Biochemist: Which surface of the target does the binder cover?

Structural biologist: A mostly helical face of dethiobiotin synthetase from an unclassified Actinoplanes, along with a neighbouring loop. The structures and the changes in binding are all predictions, not measurements.

Biochemist: The target sequence is MQIAVIGPNTEASDQDLADAAYIGREIARRGAVLLTGGLGGVMRAATDGAVGVGGTAVSLAPGAHHQNSLEQNPGATVVIPTGIGQMRNVLLVRSAHAVISVGCNWGTLTEIGLAPRDGKPTVCLRPWPIDTGAVRARRPTTVTTAEAAVEAAFRELASGA

The starting binder, 63 residues long, is SLEEEMINAIFELQKLAEEKEAAGELSEDMRRAGIEAIKSGMDLELSLEEVISALRSAIEFIQ

The two are predicted to dock like this:
């Protein structure tokens, strides 16, 4: 199973980075593959967490050059230089069985907005305030702790078989 | 396709909002409009046409 972790590159708080590392580590400990957008911040912290316990972390990087893509997230086990820039976020969401966001910026919000229509369970840790609406399908679940994010994501994967 | 149009509109809105924010030109009303439009993609009661319309309206407002 493949779990995407998304979140800010340069705007991530220290708490966001710590939580991303924890989530990446738990994804790996539970035998899932981590997917990220291959940049820094939340993506790098989750990658380091997963690889630090021997897990697999795949970077779907925006650029076309393997060496540059590797250097942006050098911990990754597999680097895919997609060359399609921000459009790789569509590939990231489609490749994932579940999506976990840590923190928020405009880019993270866009990825959260794409995931429900692809039927991807989405768990948000500290998103921007999102008003509740009547949604009949896979609406994002908001959590307050990294532990709750992992439990919610794996619960969704178990029920979506 | 409508899905491609929605995806293009979401990324156009993201880029516009980021550019306005970096320039100090993103008002709270503009920020709210952008967030609500992107959130409309999460509402599966809305058709793709309705989501695209919401995204385009937010783009026009923020421009």
């Amino acid at each position: 199973m493949q779990i995407a972790v998304i979140g800010p590159n340069t705007e991530a708080s220290d708490q966001d980075l710590a939580d991303a590392a924890y989530i990446g580590r738990e994804i790996a400990r539970r035998g899932a593959v981590l997917l990220t957008g291959g940049l820094g911040g939340v993506m790098r912290a989750a990658t380091d967490g997963a690889v630090g316990v021997g897990g697999t972390a795949v970077s779907l990087a925006p650029g076309a050059h393997h060496q540059n893509s590797l250097e942006q997230n050098p911990g990754a086990t597999v680097v895919i230089p997609t060359g399609i820039g921000q459009m790789r976020n569509v590939l990231l969401v489609r490749s994932a069985h579940a999506v976990i966001s840590v923190g928020c910026n405009w880019g993270t919000l866009t990825e959260i907005g794409l995931a429900p229509r692809d039927g991807k369970p989405t768990v948000c840790l500290r998103p921007w305030p999102i008003d509740t609406g009547a949604v009949r399908a896979r609406r994002p679940t908001t959590v307050t702790t990294a532990e709750a994010a992992v439990e919610a994501a794996f619960r969704e994967l178990a029920s979506g078989a | 396709s409508l899905e491609e149009e929605m995806i293009n509109a979401i990324f156009e809105l993201q880029k516009l909002a980021e550019e306005k924010e970096a320039a100090g030109e993103l008002s709270e009303d503009m920020r709210r409009a952008g967030i609500e439009a992107i959130k409309s993609g999460m509402d599966l009661e809305l058709s793709l046409e309705e989501v695209i319309s919401a995204l385009r309206s937010a783009i026009e407002f923020i421009q």

I'm worried Q14T in the binder's first helix might wreck binding. Should I be?

Structural biologist: Yes, binding is predicted to worsen. Q14 lies against the target's W106 and G107 and hydrogen-bonds to T110. Threonine keeps that bond and W106 but loses G107, so glutamine's reach probably matters. The start remains the parent sequence, the one we build on and compare against.

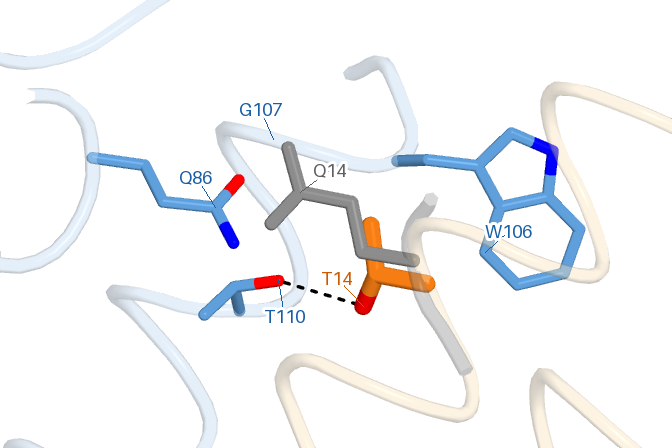
Q14T beside target Q86, W106, G107 and T110, with the old side chain gray, the new one orange and target residues blue. Only one of the repeated predictions is pictured each time, with dashes for its possible hydrogen bonds; only those that persist from model to model count as bonds in the text.

Biochemist: Can M6I with R31Y be regarded as beneficial?

Structural biologist: No, the pair is predicted to be highly detrimental. Isoleucine loses M6's contact with the target's R117. In helix 2, tyrosine keeps R31's contact with target W106 and adds W128, but the binder's E21 loses its hydrogen bond to W106. Either mutation could be responsible.

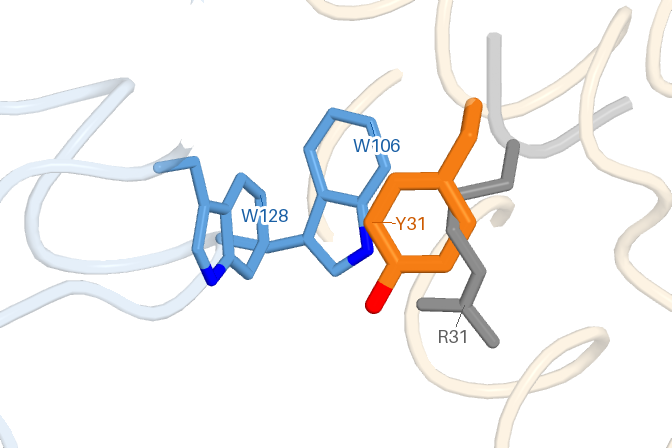
R31Y with target W106 and W128.

Biochemist: Suppose someone swapped in I7M. Would that be an upgrade?

Structural biologist: No, more of a wash in the predictions. I7, in helix 1, rests on the target's M87 and V90. Methionine keeps only V90, but may be hydrophobic enough to serve. We keep isoleucine.

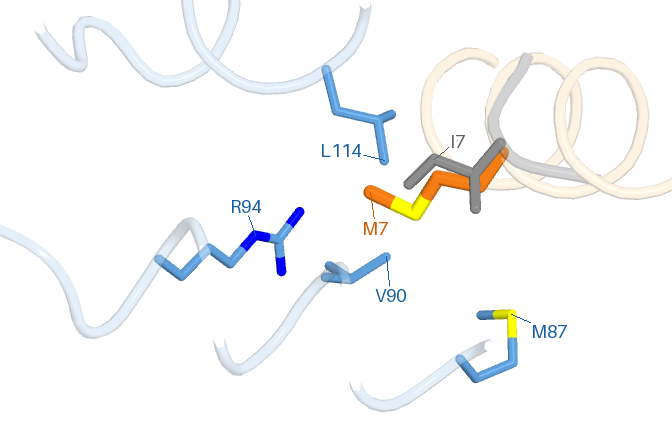
I7M near target M87, V90, R94 and L114.

Biochemist: Predict the consequence of D43E for target engagement.

Structural biologist: Probably weaker engagement. This residue, in the loop after the binder's second helix, hydrogen-bonds through its backbone to target R117 either way. The contacts don't explain the loss.

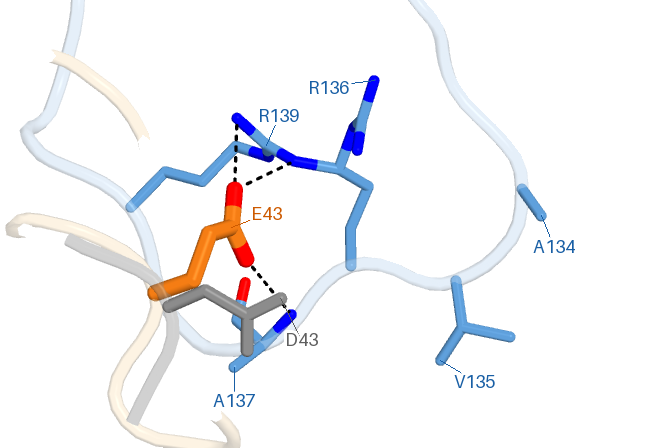
D43E beside target V135, R136 and A137.

Biochemist: Does E36K render the binder less effective?

Structural biologist: No, it is predicted to be about equally effective. E36, in helix 2, sits near the target's similarly charged D131. Lysine removes that pairing but only grazes I130 and T132, so the position seems peripheral. The parent sequence stands.

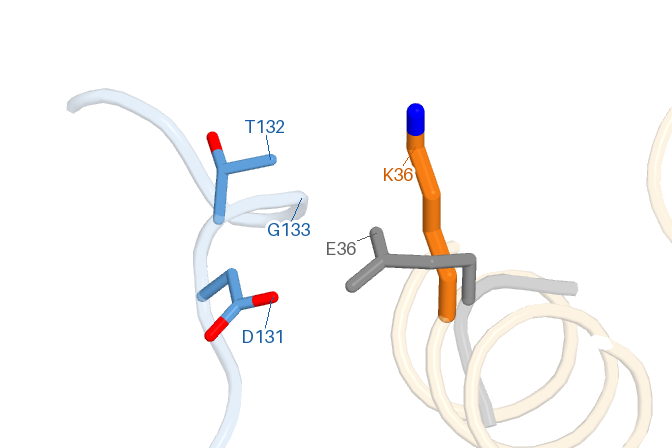
E36K near target D131, T132 and G133.

Biochemist: How would you classify the I10V, L48P mutant?

Structural biologist: As neutral for predicted affinity. In helix 1, the smaller valine keeps target T110 but loses L114. In helix 3, proline just brushes R117, which leucine lay against. Those losses seem tolerable together, but we adopt neither mutation.

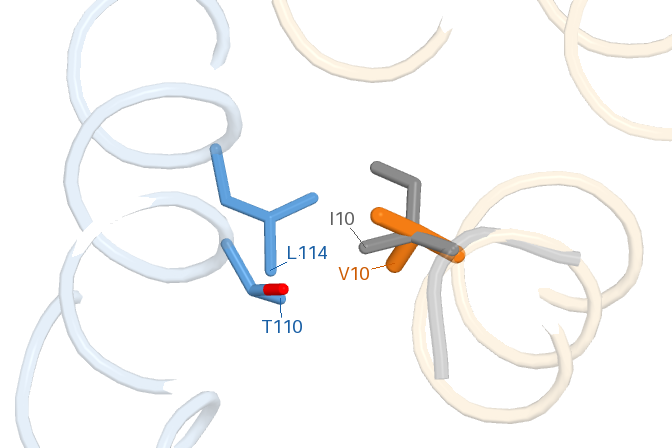
I10V with target T110 and L114.

Biochemist: Should I worry that L44F might wreck binding?

Structural biologist: No, the prediction leaves binding about where it was. In the binder's loop, phenylalanine keeps leucine's contact with target R117 and adds R138, while the binder's M6 loses R117. The ring seems to fit without helping, so leucine stays.

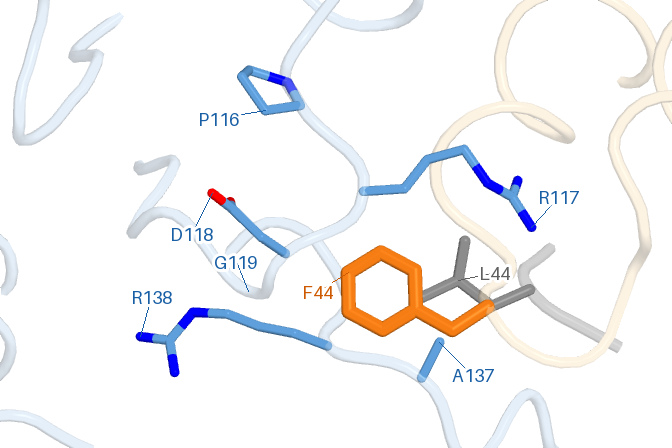
L44F near target R117, A137 and R138.

Biochemist: Would you call A17L with L46V beneficial?

Structural biologist: Yes, it is predicted to be. Position 17, in helix 1, still meets target W106, and leucine may cover more of the ring than alanine. Loop position 46 keeps its backbone bond to R117. Elsewhere, the binder's K39 gains a hydrogen bond to the backbone of D131, and its I35 trades L109 and W128 for I130. We can't divide the credit, and both mutations enter the parent sequence.

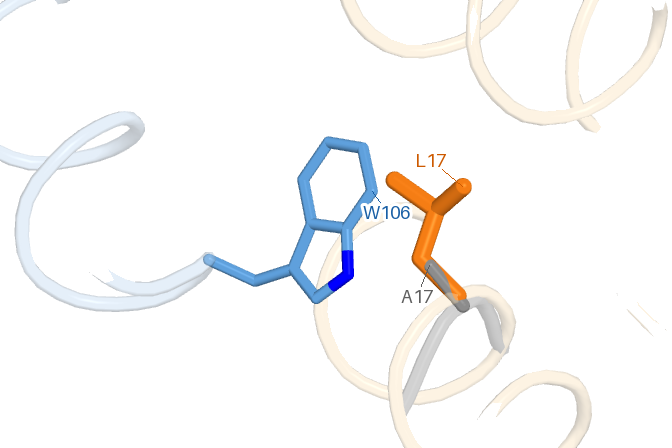
A17L with target W106.

Biochemist: Would swapping in E3Q be an upgrade?

Structural biologist: No, a predicted downgrade. E3, early in helix 1, forms a salt bridge with target R94, though it also sits near the acidic D118. Glutamine hydrogen-bonds to D118 but gives up the bridge, which is apparently worth more.

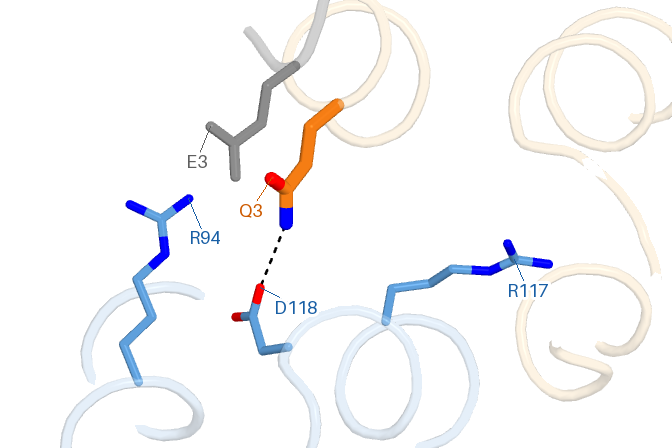
E3Q near target R94, R117 and D118.

Biochemist: What do you predict for M42F with V46M?

Structural biologist: Probably much weaker engagement. M42, at the end of helix 2, nestles among the target's I112, G113, P116 and V135. Phenylalanine keeps these and adds P140, while position 46 retains its backbone bond to R117. A rigid ring may fit poorly, but this mutant can't separate the two mutations.

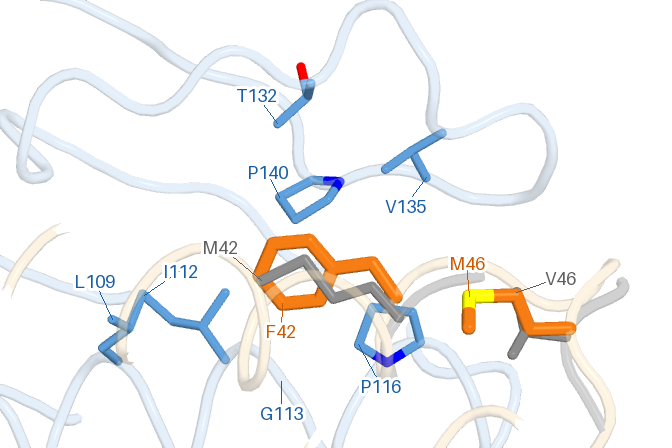
M42F and V46M, with target residues including I112, G113, P116, V135 and P140.

Biochemist: Does E45L make the binder less effective?

Structural biologist: Yes, far less in the prediction. E45, in the binder's loop, lies against target R136, and leucine removes an acid beside that positive charge. That may be the cause, but the mutant can't be placed reliably on the target, so its contacts are unknown.

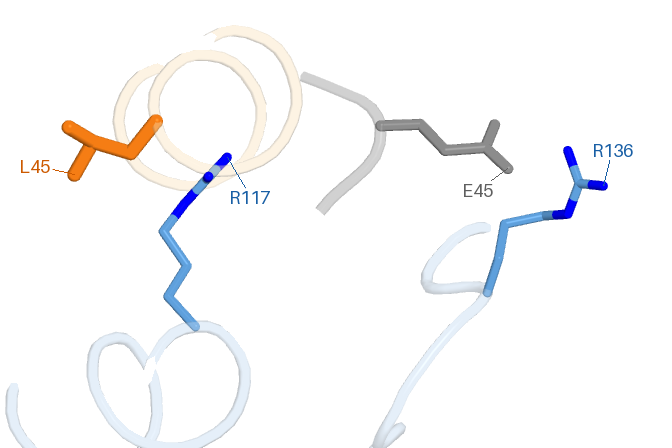
E45L laid onto the parent sequence's pose, with target R117 and R136.

Biochemist: Is I7Y affinity-enhancing, affinity-reducing or neutral?

Structural biologist: Affinity-enhancing, as modelled. Tyrosine keeps target M87 and V90, reaches L114 and hydrogen-bonds to R94, although the binder's Q14 loses its bond to T110. A ring with a polar tip seems to suit this hydrophobic patch edged by arginine, offering what methionine could not. I7Y joins the parent sequence.

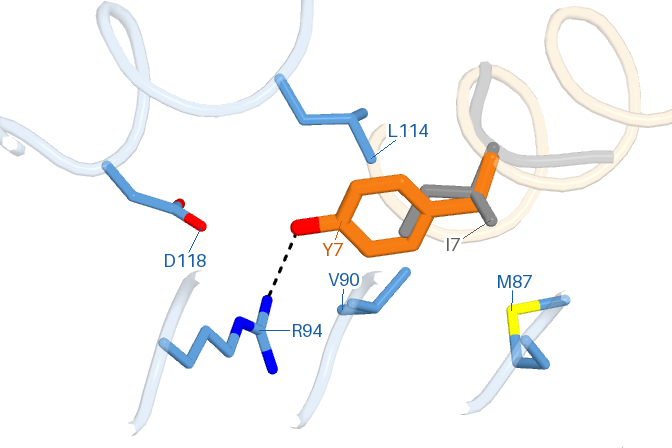
I7Y among target M87, V90, R94 and L114.

Biochemist: I'm worried about R31F. Should I be?

Structural biologist: Yes, binding is expected to worsen. Like tyrosine earlier, phenylalanine keeps target W106 and adds W128, while the binder's E21 loses its hydrogen bond to W106. Arginine may help hold that glutamate in place, which neither ring seems to do.

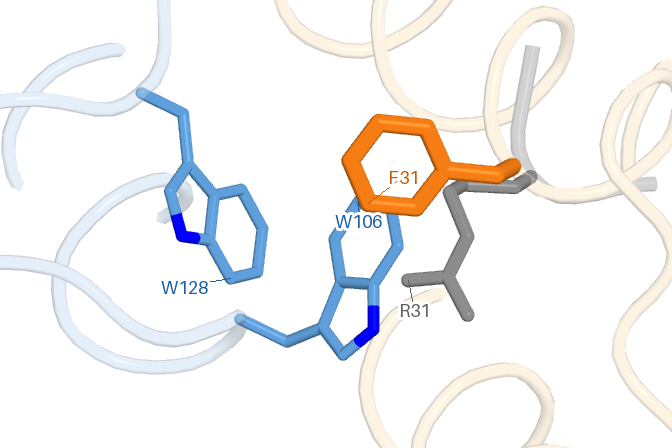
R31F with target W106 and W128.

Biochemist: Can M42W be regarded as beneficial?

Structural biologist: No, it is highly detrimental in the prediction. Tryptophan keeps methionine's contacts and adds target L109, I130 and T132, but the binder's I10 and F11 both lose L114. The bulk may shift the binder out of position. As with the phenylalanine mutant, touching more residues doesn't mean fitting better.

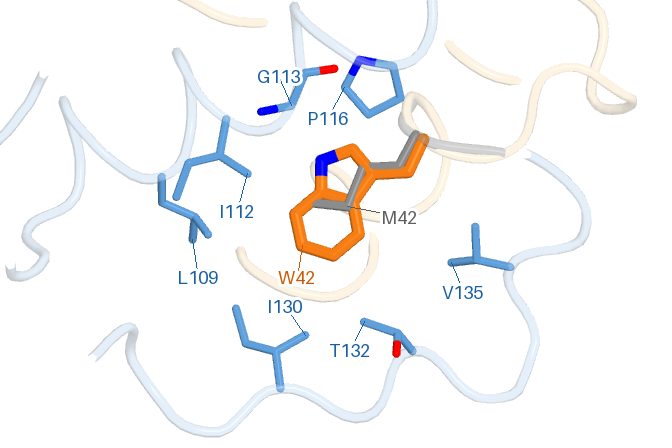
M42W among target residues including L109, I112, P116, I130 and T132.

Biochemist: Suppose someone put in S40W. An upgrade?

Structural biologist: No, a computed downgrade. Serine and tryptophan alike hardly reach target R117 from this spot in helix 2, so the contacts offer no explanation.

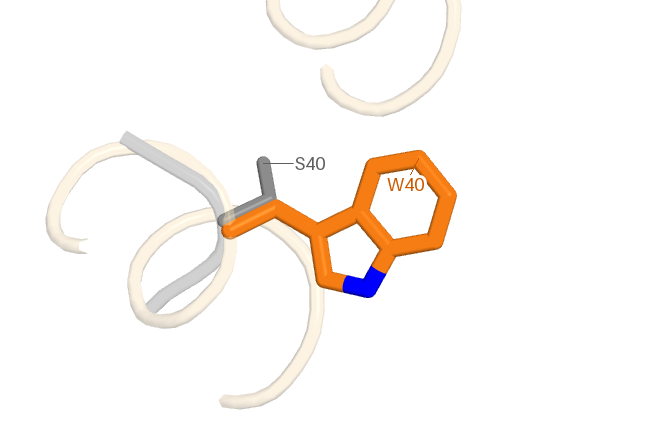
S40W, with no target residue close enough to be drawn.

Biochemist: Predict the consequence of I35Y with D43I.

Structural biologist: Probably weaker engagement. In helix 2, tyrosine keeps target W106, trades I130 for L109 and hydrogen-bonds to the backbone of P129. Position 43 keeps its backbone bond to R117, but the neighbouring M42 and L44 lose target V135 and A137, respectively. D43E also hurt, so losing aspartate may contribute, though neither mutation is isolated here.

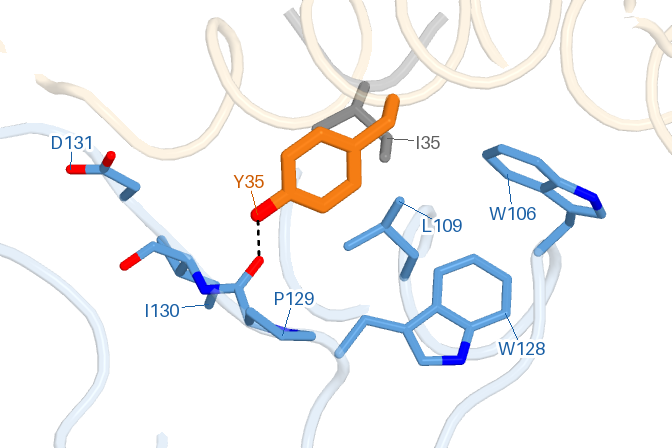
I35Y near target W106, L109, P129 and I130.

Biochemist: Do E3L and L44M together render the binder less effective?

Structural biologist: Yes, less effective by prediction. Methionine preserves L44's contacts with target R117 and A137. Leucine at position 3 finds no lasting partner, and both the salt bridge and Y7's hydrogen bond to target R94 disappear. That echoes E3Q and makes E3L the likelier cause, without proving it.

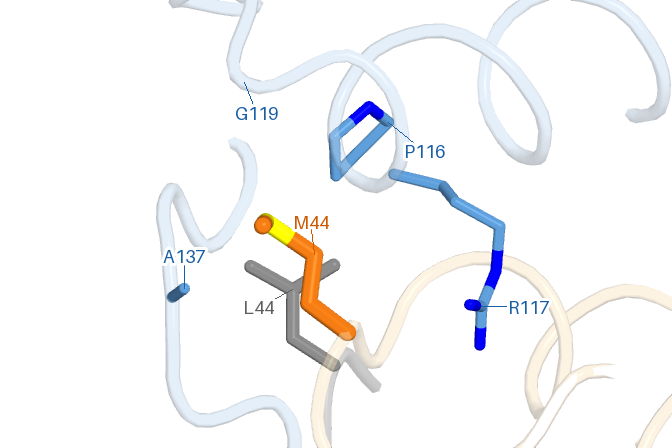
L44M near target P116, R117 and A137.

Biochemist: Classify the G41V mutant.

Structural biologist: Predicted to be affinity-enhancing. G41, late in helix 2, offers only a backbone hydrogen bond to target R117. Valine keeps it and adds contacts with G113 and L114, while the binder's M42 gains T132. A small hydrophobic side chain seems to fill space that glycine left empty. G41V is carried forward.

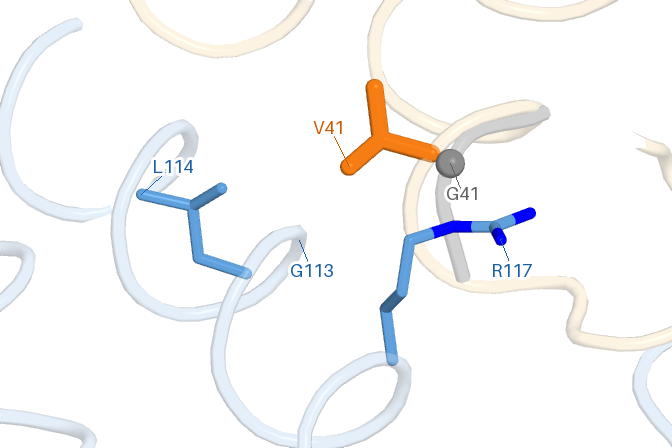
G41V with target G113, L114 and R117.

Biochemist: Which design is best overall?

Structural biologist: That one, carrying I7Y, A17L, G41V and L46V. It is predicted to bind far better than the start, with a confidently modelled interface. Its sequence is SLEEEMYNAIFELQKLLEEKEAAGELSEDMRRAGIEAIKSVMDLEVSLEEVISALRSAIEFIQ

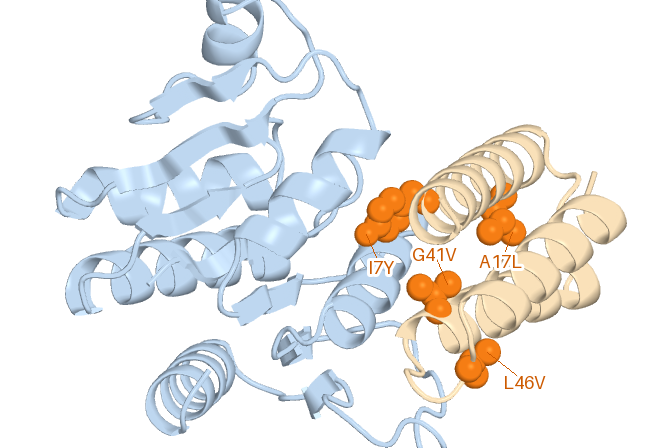
The final complex, target pale blue and binder pale orange, with side chains that differ from the start as orange spheres.

Biochemist: So what does this target want from a binder?

Structural biologist: The predictions favor a hydrophobic centre with polar partners around it. On the binder, Y7, I10, F11 and V41 cover the target's helical patch around M87, V90, T110 and L114, with a hydroxyl-bearing ring preferred at 7 and a small hydrophobic group at 41. Position 42 suits flexible methionine, beside target I112 and P116. The binder's L17, E21, R31, I35 and I38 surround target W106, as does Q14, which is favored over the shorter threonine.

The target's arginines supply the polar anchors. Acids at binder positions 3 and 45 form salt bridges with R94 and R136 in the final model, and the backbone at 41, 43 and 46 hydrogen-bonds to R117. The predictions favor keeping those acids and aspartate at 43, and avoiding aromatic rings at 31 and 42 or tryptophan at 40.